# Editing a minibinder against an archaeal MazG-like protein

The surface this binder covers is mostly helical, with loops at its edges, and mixes acidic side chains with aromatic and other nonpolar ones. It belongs to an NTP pyrophosphohydrolase MazG-like domain-containing protein from unclassified Candidatus Altiarchaeales, and the sequence shown may be just one domain. Every structure and binding outcome here is predicted from a model, and none is measured.

Target sequence: MPSLSETQKQVEGYDKKHGWDEDKPSHIVLHMSEELGEISRRILRNEGYKKEDFDPKELGMELTDLLYLTLKLANSFDIRLEDEWNKMWERYKTKTNRS

Starting binder sequence: GERDYRRLERELDRLASAVRSGAVSAREARRRARRAQRELERLIARDGPAHSHAVRKLFKRIDYVEELAAKL

In silico complex, binder last:
């Protein structure tokens, strides 16, 4: 199981290999918005009139597309998501243990 | 431009639905997936690295159609 740091390196390596490591942050965010729309559409399909046409694997593809872009955006700003993740959970633990 | 990539994505989504419903055979699904692969390669050659997200998504979606067809 790769860590968040390892997944960031995988994304960075794949982008560099294909010459995609200079994409603008604004374009990355626009594509993240598109992916959220695709996720919404598939969830509505599962809850609505096209329920029989739902395949969880397709949702998994859209979720990993969004995750990829999140990691890519973090890379463009040299943000270490594993560090931010650990800090987030430490903050939550502090708030729940304040008693 | 990006319109061509979006059209190809919609075609693959419709094809996947058709394969799942049985409206399209495994052989026809593989034929259409190979056609989509060739079209994607042509668009990449035309546009270079400009459509990174679309290209990555289309690689994955073509593989998904082939996987669906293999289970028939």
């Amino acid at each position: 199981m790769p860590s968040l740091s390892e997944t960031q390196k995988q994304v960075e390596g794949y982008d560099k290999k294909h010459g995609w490591d200079e994409d603008k942050p604004s374009h990355i965010v626009l594509h993240m918005s598109e992916e959220l729309g695709e996720i919404s559409r598939r969830i509505l399909r599962n809850e609505g009139y096209k329920k029989e046409d739902f395949d969880p694997k397709e949702l998994g593809m859209e979720l990993t597309d969004l995750l990829y872009l999140t990691l890519k955006l973090a890379n463009s700003f040299d943000i270490r998501l594993e560090d931010e993740w650990n800090k987030m959970w430490e903050r939550y633990k502090t708030k729940t243990n304040r008693s | 431009g990006e319109r061509d990539y979006r059209r190809l994505e919609r075609e693959l989504d419709r094809l996947a639905s058709a394969v799942r419903s049985g409206a399209v055979s495994a052989r026809e699904a593989r034929r259409r997936a190979r056609r989509a692969q060739r079209e994607l390669e042509r668009l990449i050659a035309r546009d270079g690295p400009a459509h990174s997200h679309a290209v990555r998504k289309l690689f994955k979606r073509i593989d998904y159609v082939e996987e669906l067809a293999a289970k028939l």

The binder has 72 residues in three helices. Helix 3 runs across the target from Trp20, past Asp65, to Met61 and Asp55, while helix 1 lies near the target's Arg42, Asp53 and Glu58. Each variant is made from, and compared with, the parent sequence, meaning the best design so far. Its edits are carried forward only if predicted binding improves.

Variant 1. R20Y/F59L changes binder Arg20 in helix 1, which forms salt bridges with target Asp53 and Glu58 and rests against Asp55, and binder Phe59 in helix 3, which grazes target Tyr14. Following these edits, the complex shows severely impaired predicted binding. The model finds no reliable placement for the binder. Losing a positive charge beside an acidic patch is a plausible cause, but the leucine could also be responsible.

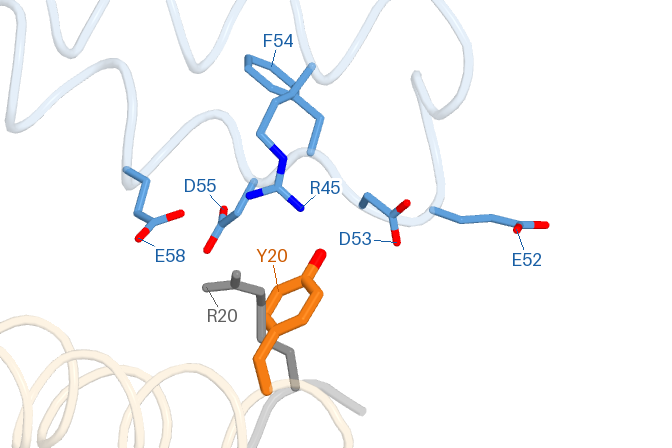
R20Y near target Asp53, Asp55 and Glu58, with the old side chain gray, the new one orange and target residues blue. Throughout, dashed lines are the polar contacts of just the one model drawn; the text follows the consensus of the predictions, so the two can differ.

Variant 2. K60Q replaces a helix 3 lysine that lies against target Met61, hydrogen bonds to its backbone and to Thr64, and pairs with Asp65. Computationally, this binder performs comparably to the parent sequence. Gln60 still touches Met61 and hydrogen bonds to Asp65, which suggests that a long, neutral hydrogen-bond donor can stand in for the charge.

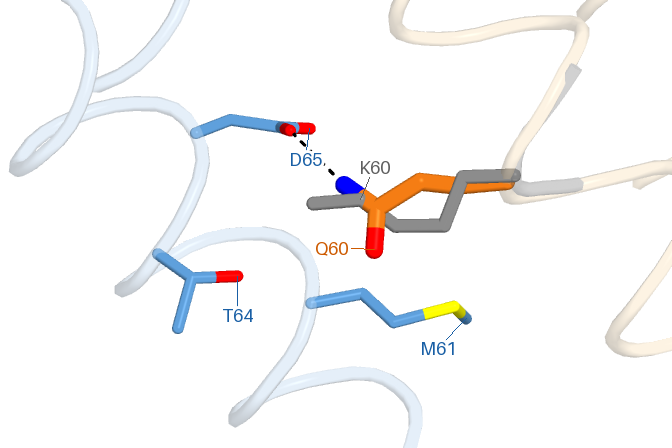
K60Q with target Met61, Thr64 and Asp65.

Variant 3. V55I/R61F alters helix 3 at Val55, which touches target Trp20, and Arg61, which pairs with target Glu62 and Asp65 but sits near the like charge of Arg42. The pair likely leaves complex formation about the same. Ile55 stays against Trp20, and Phe61 meets target Glu58 and Met61. New packing and relief from repulsion may offset the lost salt bridges, though the edits cannot be judged separately.

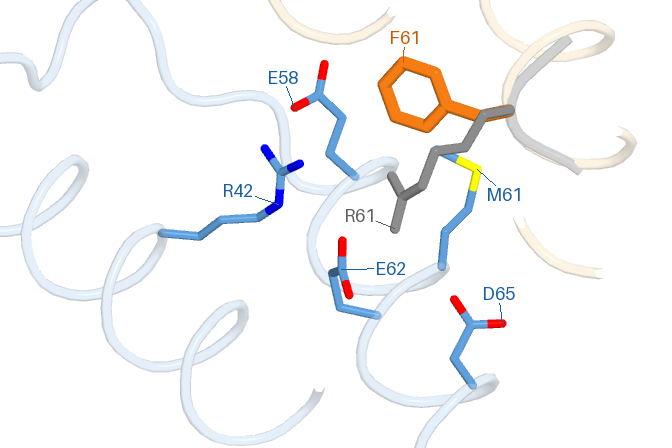
R61F with target Arg42, Glu58, Met61, Glu62 and Asp65.

Variant 4. K57E reverses the charge of binder Lys57 in helix 3, which forms a salt bridge with target Glu35 and leans on Asp65. With this edit, modelled binding is drastically impaired. No dependable bound structure emerges. The likely reason is that a carboxylate here both removes an attraction and repels the surrounding acids.

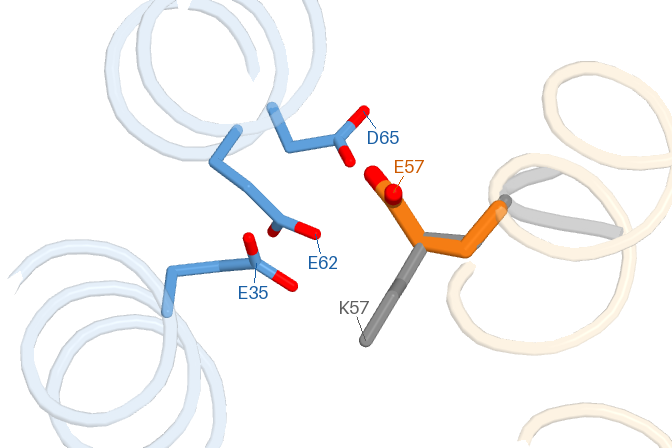
K57E laid onto the earlier design's pose, with target Glu35, Glu62 and Asp65.

Variant 5. D13E lengthens a helix 1 aspartate that pairs with target Arg42 and lies near the negatively charged Glu58. In the computation, the variant binds much as the parent sequence does. Glu13 forms salt bridges with target Arg41, Arg42 and Arg45 but also approaches Glu38. Repulsion, along with the cost of ordering a longer side chain, may cancel the added attraction.

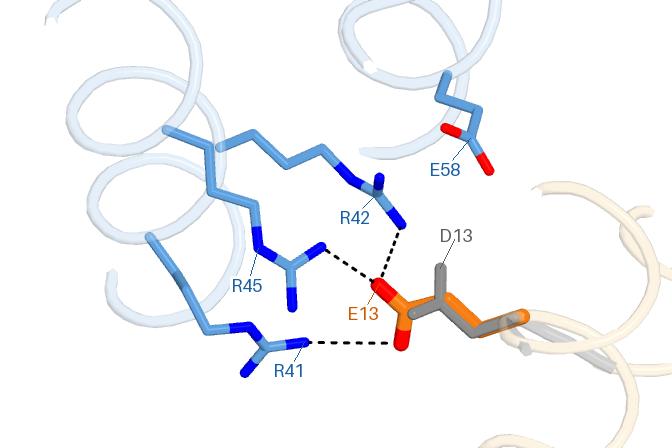
D13E with target Arg41, Arg42, Arg45 and Glu58.

Variant 6. Y64N removes a helix 3 ring that hydrogen bonds to target Asp55 and lies across target Lys57, Glu58 and Met61. The edit is predicted to leave complex formation essentially unaffected. Asn64 hydrogen bonds to Glu58 and keeps contact with Met61, so a smaller polar side chain appears able to do enough of the tyrosine's work.

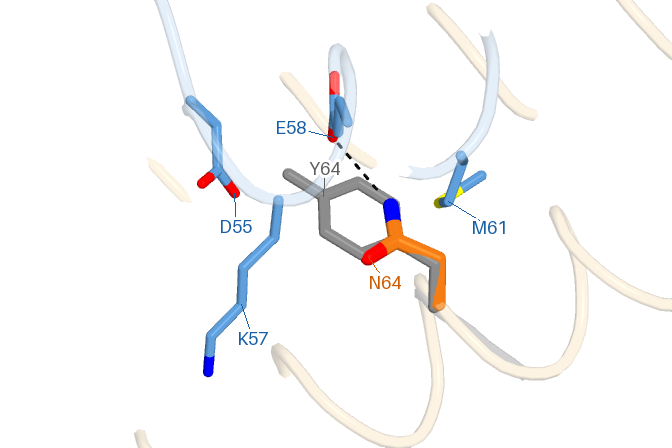
Y64N with target Asp55, Lys57, Glu58 and Met61.

Variant 7. H53N changes a helix 3 histidine that sits against target His31 and Leu69 and hydrogen bonds to Glu35. Following H53N, the complex shows improved predicted binding. Asn53 keeps the contacts with His31 and Leu69 without the hydrogen bond, and binder Arg61 gains a salt bridge with target Glu58. The smaller residue may let the helix settle more comfortably. H53N enters the parent sequence.

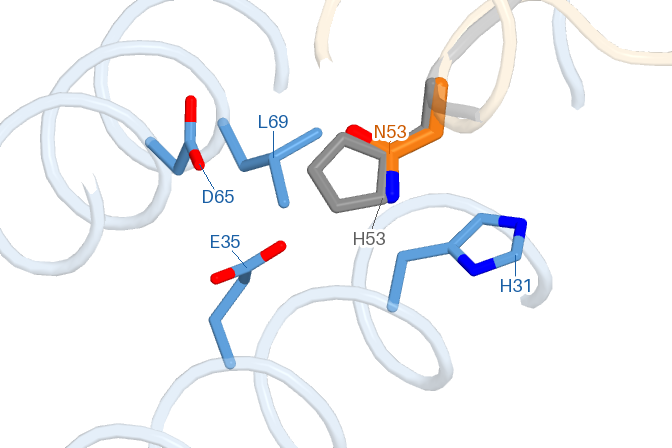
H53N with target His31, Glu35, Asp65 and Leu69.

Variant 8. P49E/L68R replaces the binder's loop residue Pro49, which skims target His18, Gly19 and Trp20, and Leu68 in helix 3, which just reaches target Asp55. Computationally, this binder compares unfavorably with the parent sequence. Yet Glu49 touches and hydrogen bonds to Trp20, and Arg68 pairs with Asp55. Binder Arg20 does move near the like charge of target Arg42, and losing proline may loosen the loop, but the contacts give no clear explanation.

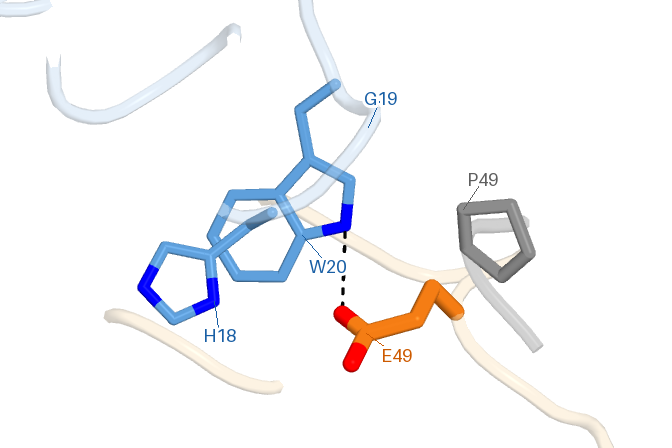
P49E with target His18, Gly19 and Trp20.

Variant 9. S52T/K57L edits helix 3 at Ser52, which touches target Trp20 and hydrogen bonds to Asp23, and at Lys57, the partner of target Glu35. These edits likely disfavor complex formation strongly. The binder's position can no longer be modelled with confidence. As in variant 4, the lysine's positive charge is gone, making it the leading suspect, although the branched threonine may contribute.

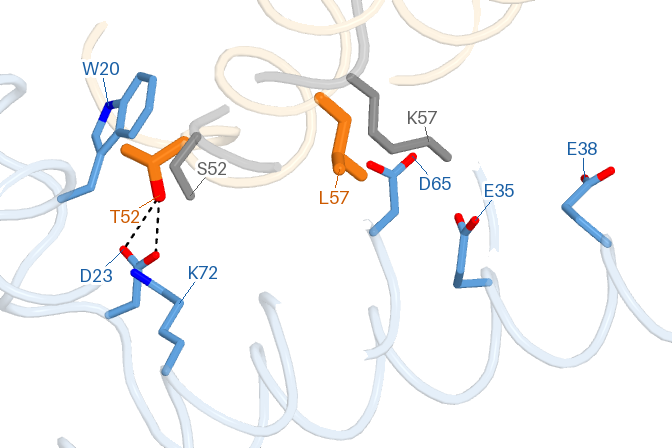
S52T/K57L with target Trp20, Asp23, Glu35, Glu38, Asp65 and Lys72.

Variant 10. E41D/K60Q shortens Glu41 in helix 2, which has no lasting target contact, and again replaces the binder lysine facing target Met61, Thr64 and Asp65. After these edits, computed binding improves. Gln60 lies against Met61 and hydrogen bonds to its backbone, Thr64 and Asp65, while Asp41 stays off the interface. Binder Arg61 trades target Glu58 for Asp65 and moves away from Arg42. Since K60Q alone was neutral before H53N, the gain may depend on Asn53, Asp41 or both. Both edits join the parent sequence.

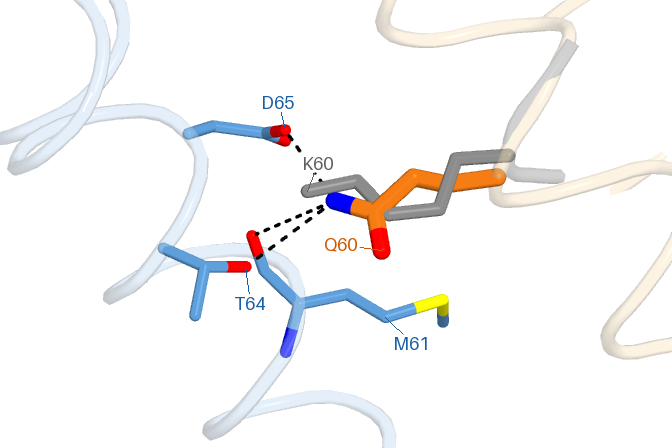
K60Q with target Met61, Thr64 and Asp65.

Variant 11. E9K/E39R reverses the charges of binder Glu9 in helix 1 and Glu39 in helix 2, neither of which contacts the target consistently. In the model, this variant binds less well than the parent sequence. The new residues make no stable contact either. However, binder Asp13, Gln60 and Arg61 lose their links to target Arg42, Thr64 and Glu62, respectively, and Arg61 shifts toward Glu58 and Arg42. The effect therefore seems indirect.

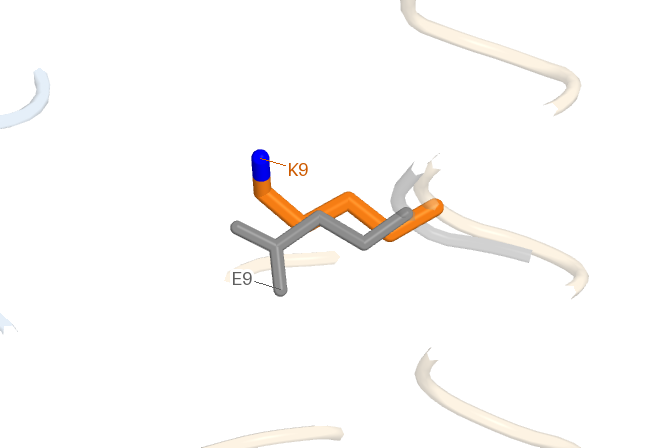
E9K, with no target residue close enough to be drawn.

Variant 12. E9K alone changes the same helix 1 glutamate, which has no regular partner on the target. The edit likely disfavors complex formation. Lys9 only brushes target Glu38, and the same links are lost as in variant 11. E9K is thus enough to produce that rearrangement in this parent sequence, and adding positive charge near an acidic surface does not automatically help.

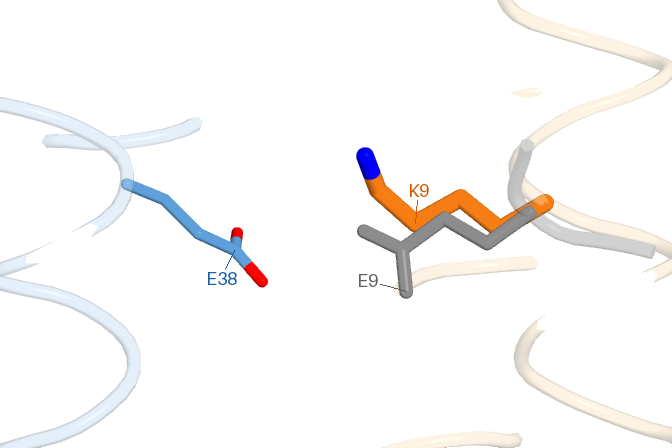
E9K with target Glu38.

Variant 13. G1S adds a small side chain at the binder's N terminus, where glycine makes no persistent target contact. Following G1S, predicted binding is about unchanged. Ser1 also stays clear of the target, which probably explains the indifference.

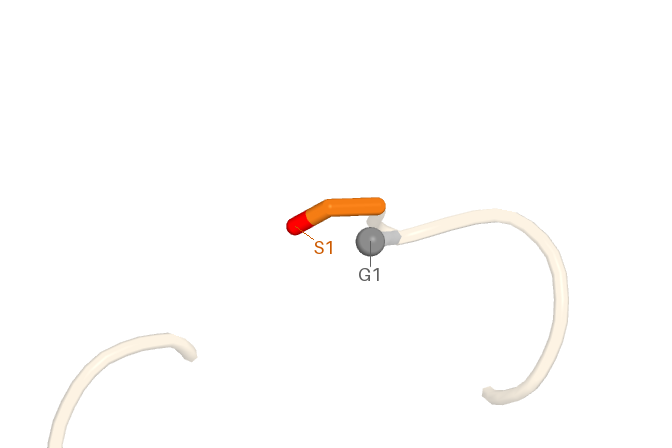
G1S, with no target residue close enough to be drawn.

Variant 14. Y64G strips the side chain from binder Tyr64, which contacts target Asp55, Lys57, Glu58 and Met61. Computationally, this binder fares far worse than the parent sequence. Gly64 holds no contact, binder Ser17 and Arg20 lose their bonds to target Asp53, and Arg20 also loses its salt bridge with Glu58. Binder Phe59 now meets target His18 and Trp20, suggesting a shifted pose. Asparagine was tolerated here, so the likely problem is having no side chain at all, perhaps compounded by glycine's tendency to weaken helices.

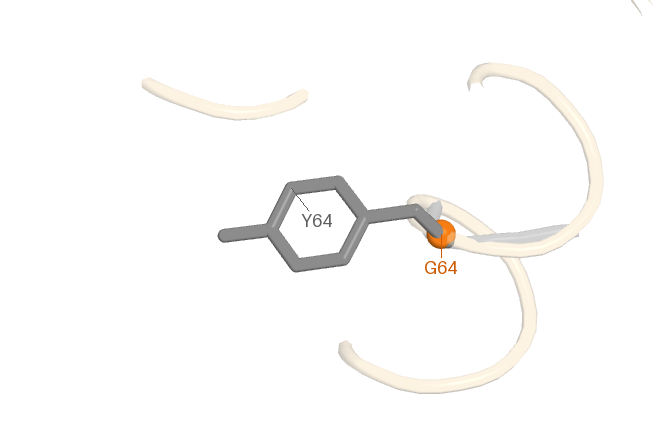
Y64G with the old binder laid onto the new pose and no target residue close enough to be drawn.

Variant 15. E39R alone replaces the helix 2 glutamate that sits apart from the target. It likely has no appreciable effect on complex formation. Arg39 finds no partner either, which supports E9K as the source of the decline in variant 11.

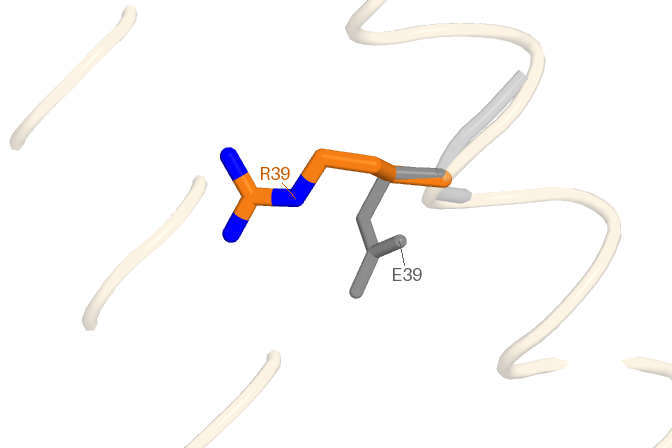
E39R, with no target residue close enough to be drawn.

Variant 16. E9K/D63G changes Glu9 in helix 1 and Asp63 in helix 3, both without sustained target contacts. With this pair, the complex shows better predicted binding. Lys9 grazes target Glu38 and Gly63 makes no contact, while binder Asp13 and Arg61 lose their salt bridges with target Arg42 and Glu62. Because E9K alone hurt this same parent sequence, D63G makes the difference, at least alongside Lys9. The contacts do not show why, though removing a negative charge from a binder facing an acidic surface may help. Both edits are carried forward.

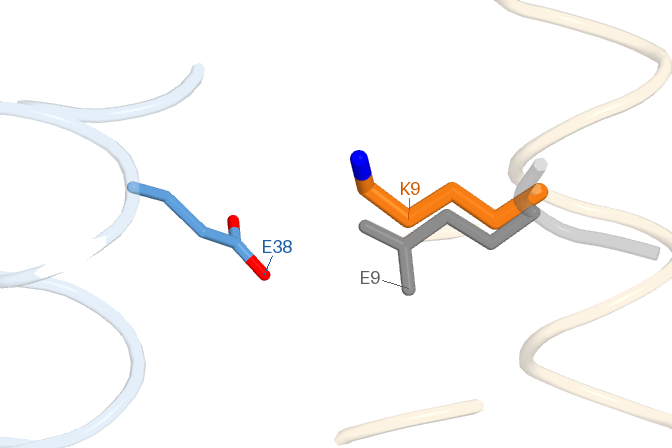
E9K with target Glu38.

Variant 17. K9Y/F59E replaces binder Lys9, lightly touching target Glu38, and Phe59, lightly touching target Tyr14 and Trp20. The computed binding is much less favorable than that of the parent sequence. Tyr9 hydrogen bonds to target Glu62, but Glu59 has no stable contact. Among other rearrangements, binder Lys57 loses its salt bridge with target Glu38, and Arg61 its bridge with Asp65. Variant 1 also replaced Phe59, so the ring may matter more than its light contacts imply, but neither variant isolates it.

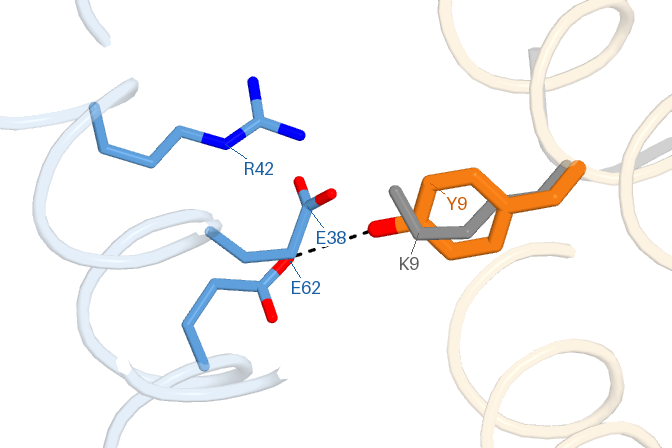
K9Y with target Glu38, Arg42 and Glu62.

Variant 18. E2F/R56K changes Glu2 in helix 1, in marginal contact with target His31, and Arg56 in helix 3, which nestles among target Tyr14, Trp20 and Tyr68. These edits likely disfavor complex formation. Phe2 skims target Glu34, and Lys56 keeps the aromatic contacts but sits near the like charge of target Lys72. Binder Lys9 gains salt bridges with target Glu38 and Glu62 while nearing Arg42. Arginine's flat, delocalized charge may suit the rings better, though E2F could share the blame.

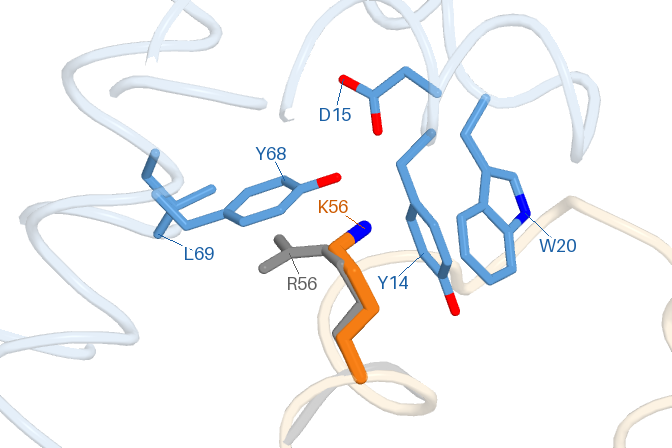
R56K with target Tyr14, Asp15, Trp20, Tyr68 and Leu69.

The best design overall is variant 16, which carries E9K/E41D/H53N/K60Q/D63G. It is predicted to bind far better than the starting binder, and its interface is modelled with confidence.

Final binder sequence: GERDYRRLKRELDRLASAVRSGAVSAREARRRARRAQRELDRLIARDGPAHSNAVRKLFQRIGYVEELAAKL

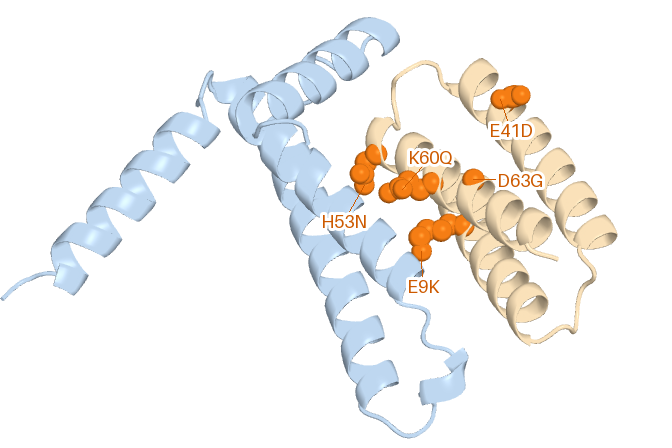
The whole final complex, with the target pale blue, the binder pale orange and side chains that differ from the start as orange spheres.

For this target, the predictions favor an interface carried mainly by helix 3. The clearest preference is for a positive side chain at binder position 57, where lysine pairs with target Glu35 and Glu38. Position 53 favors compact asparagine over histidine against target His31 and Leu69. Position 60 suits a long hydrogen-bond donor, glutamine or lysine, reaching target Met61, Thr64 and Asp65. Position 64 needs a side chain that meets target Glu58 and Met61, and either tyrosine or asparagine serves.

Around target Trp20, the best model keeps binder Ser52, a branched nonpolar residue at position 55 and Arg56. Binder Arg20 and Phe59 also look worth retaining, although all of these were changed only in pairs. Position 61 appears more flexible, accepting phenylalanine in the company of V55I.

The predictions argue against an acid at binder position 57, glycine at 64, and lysine at 9 without the accompanying D63G. They also caution against assuming that extra salt bridges at the rim will help, and they favor judging each edit in the sequence that will actually carry it.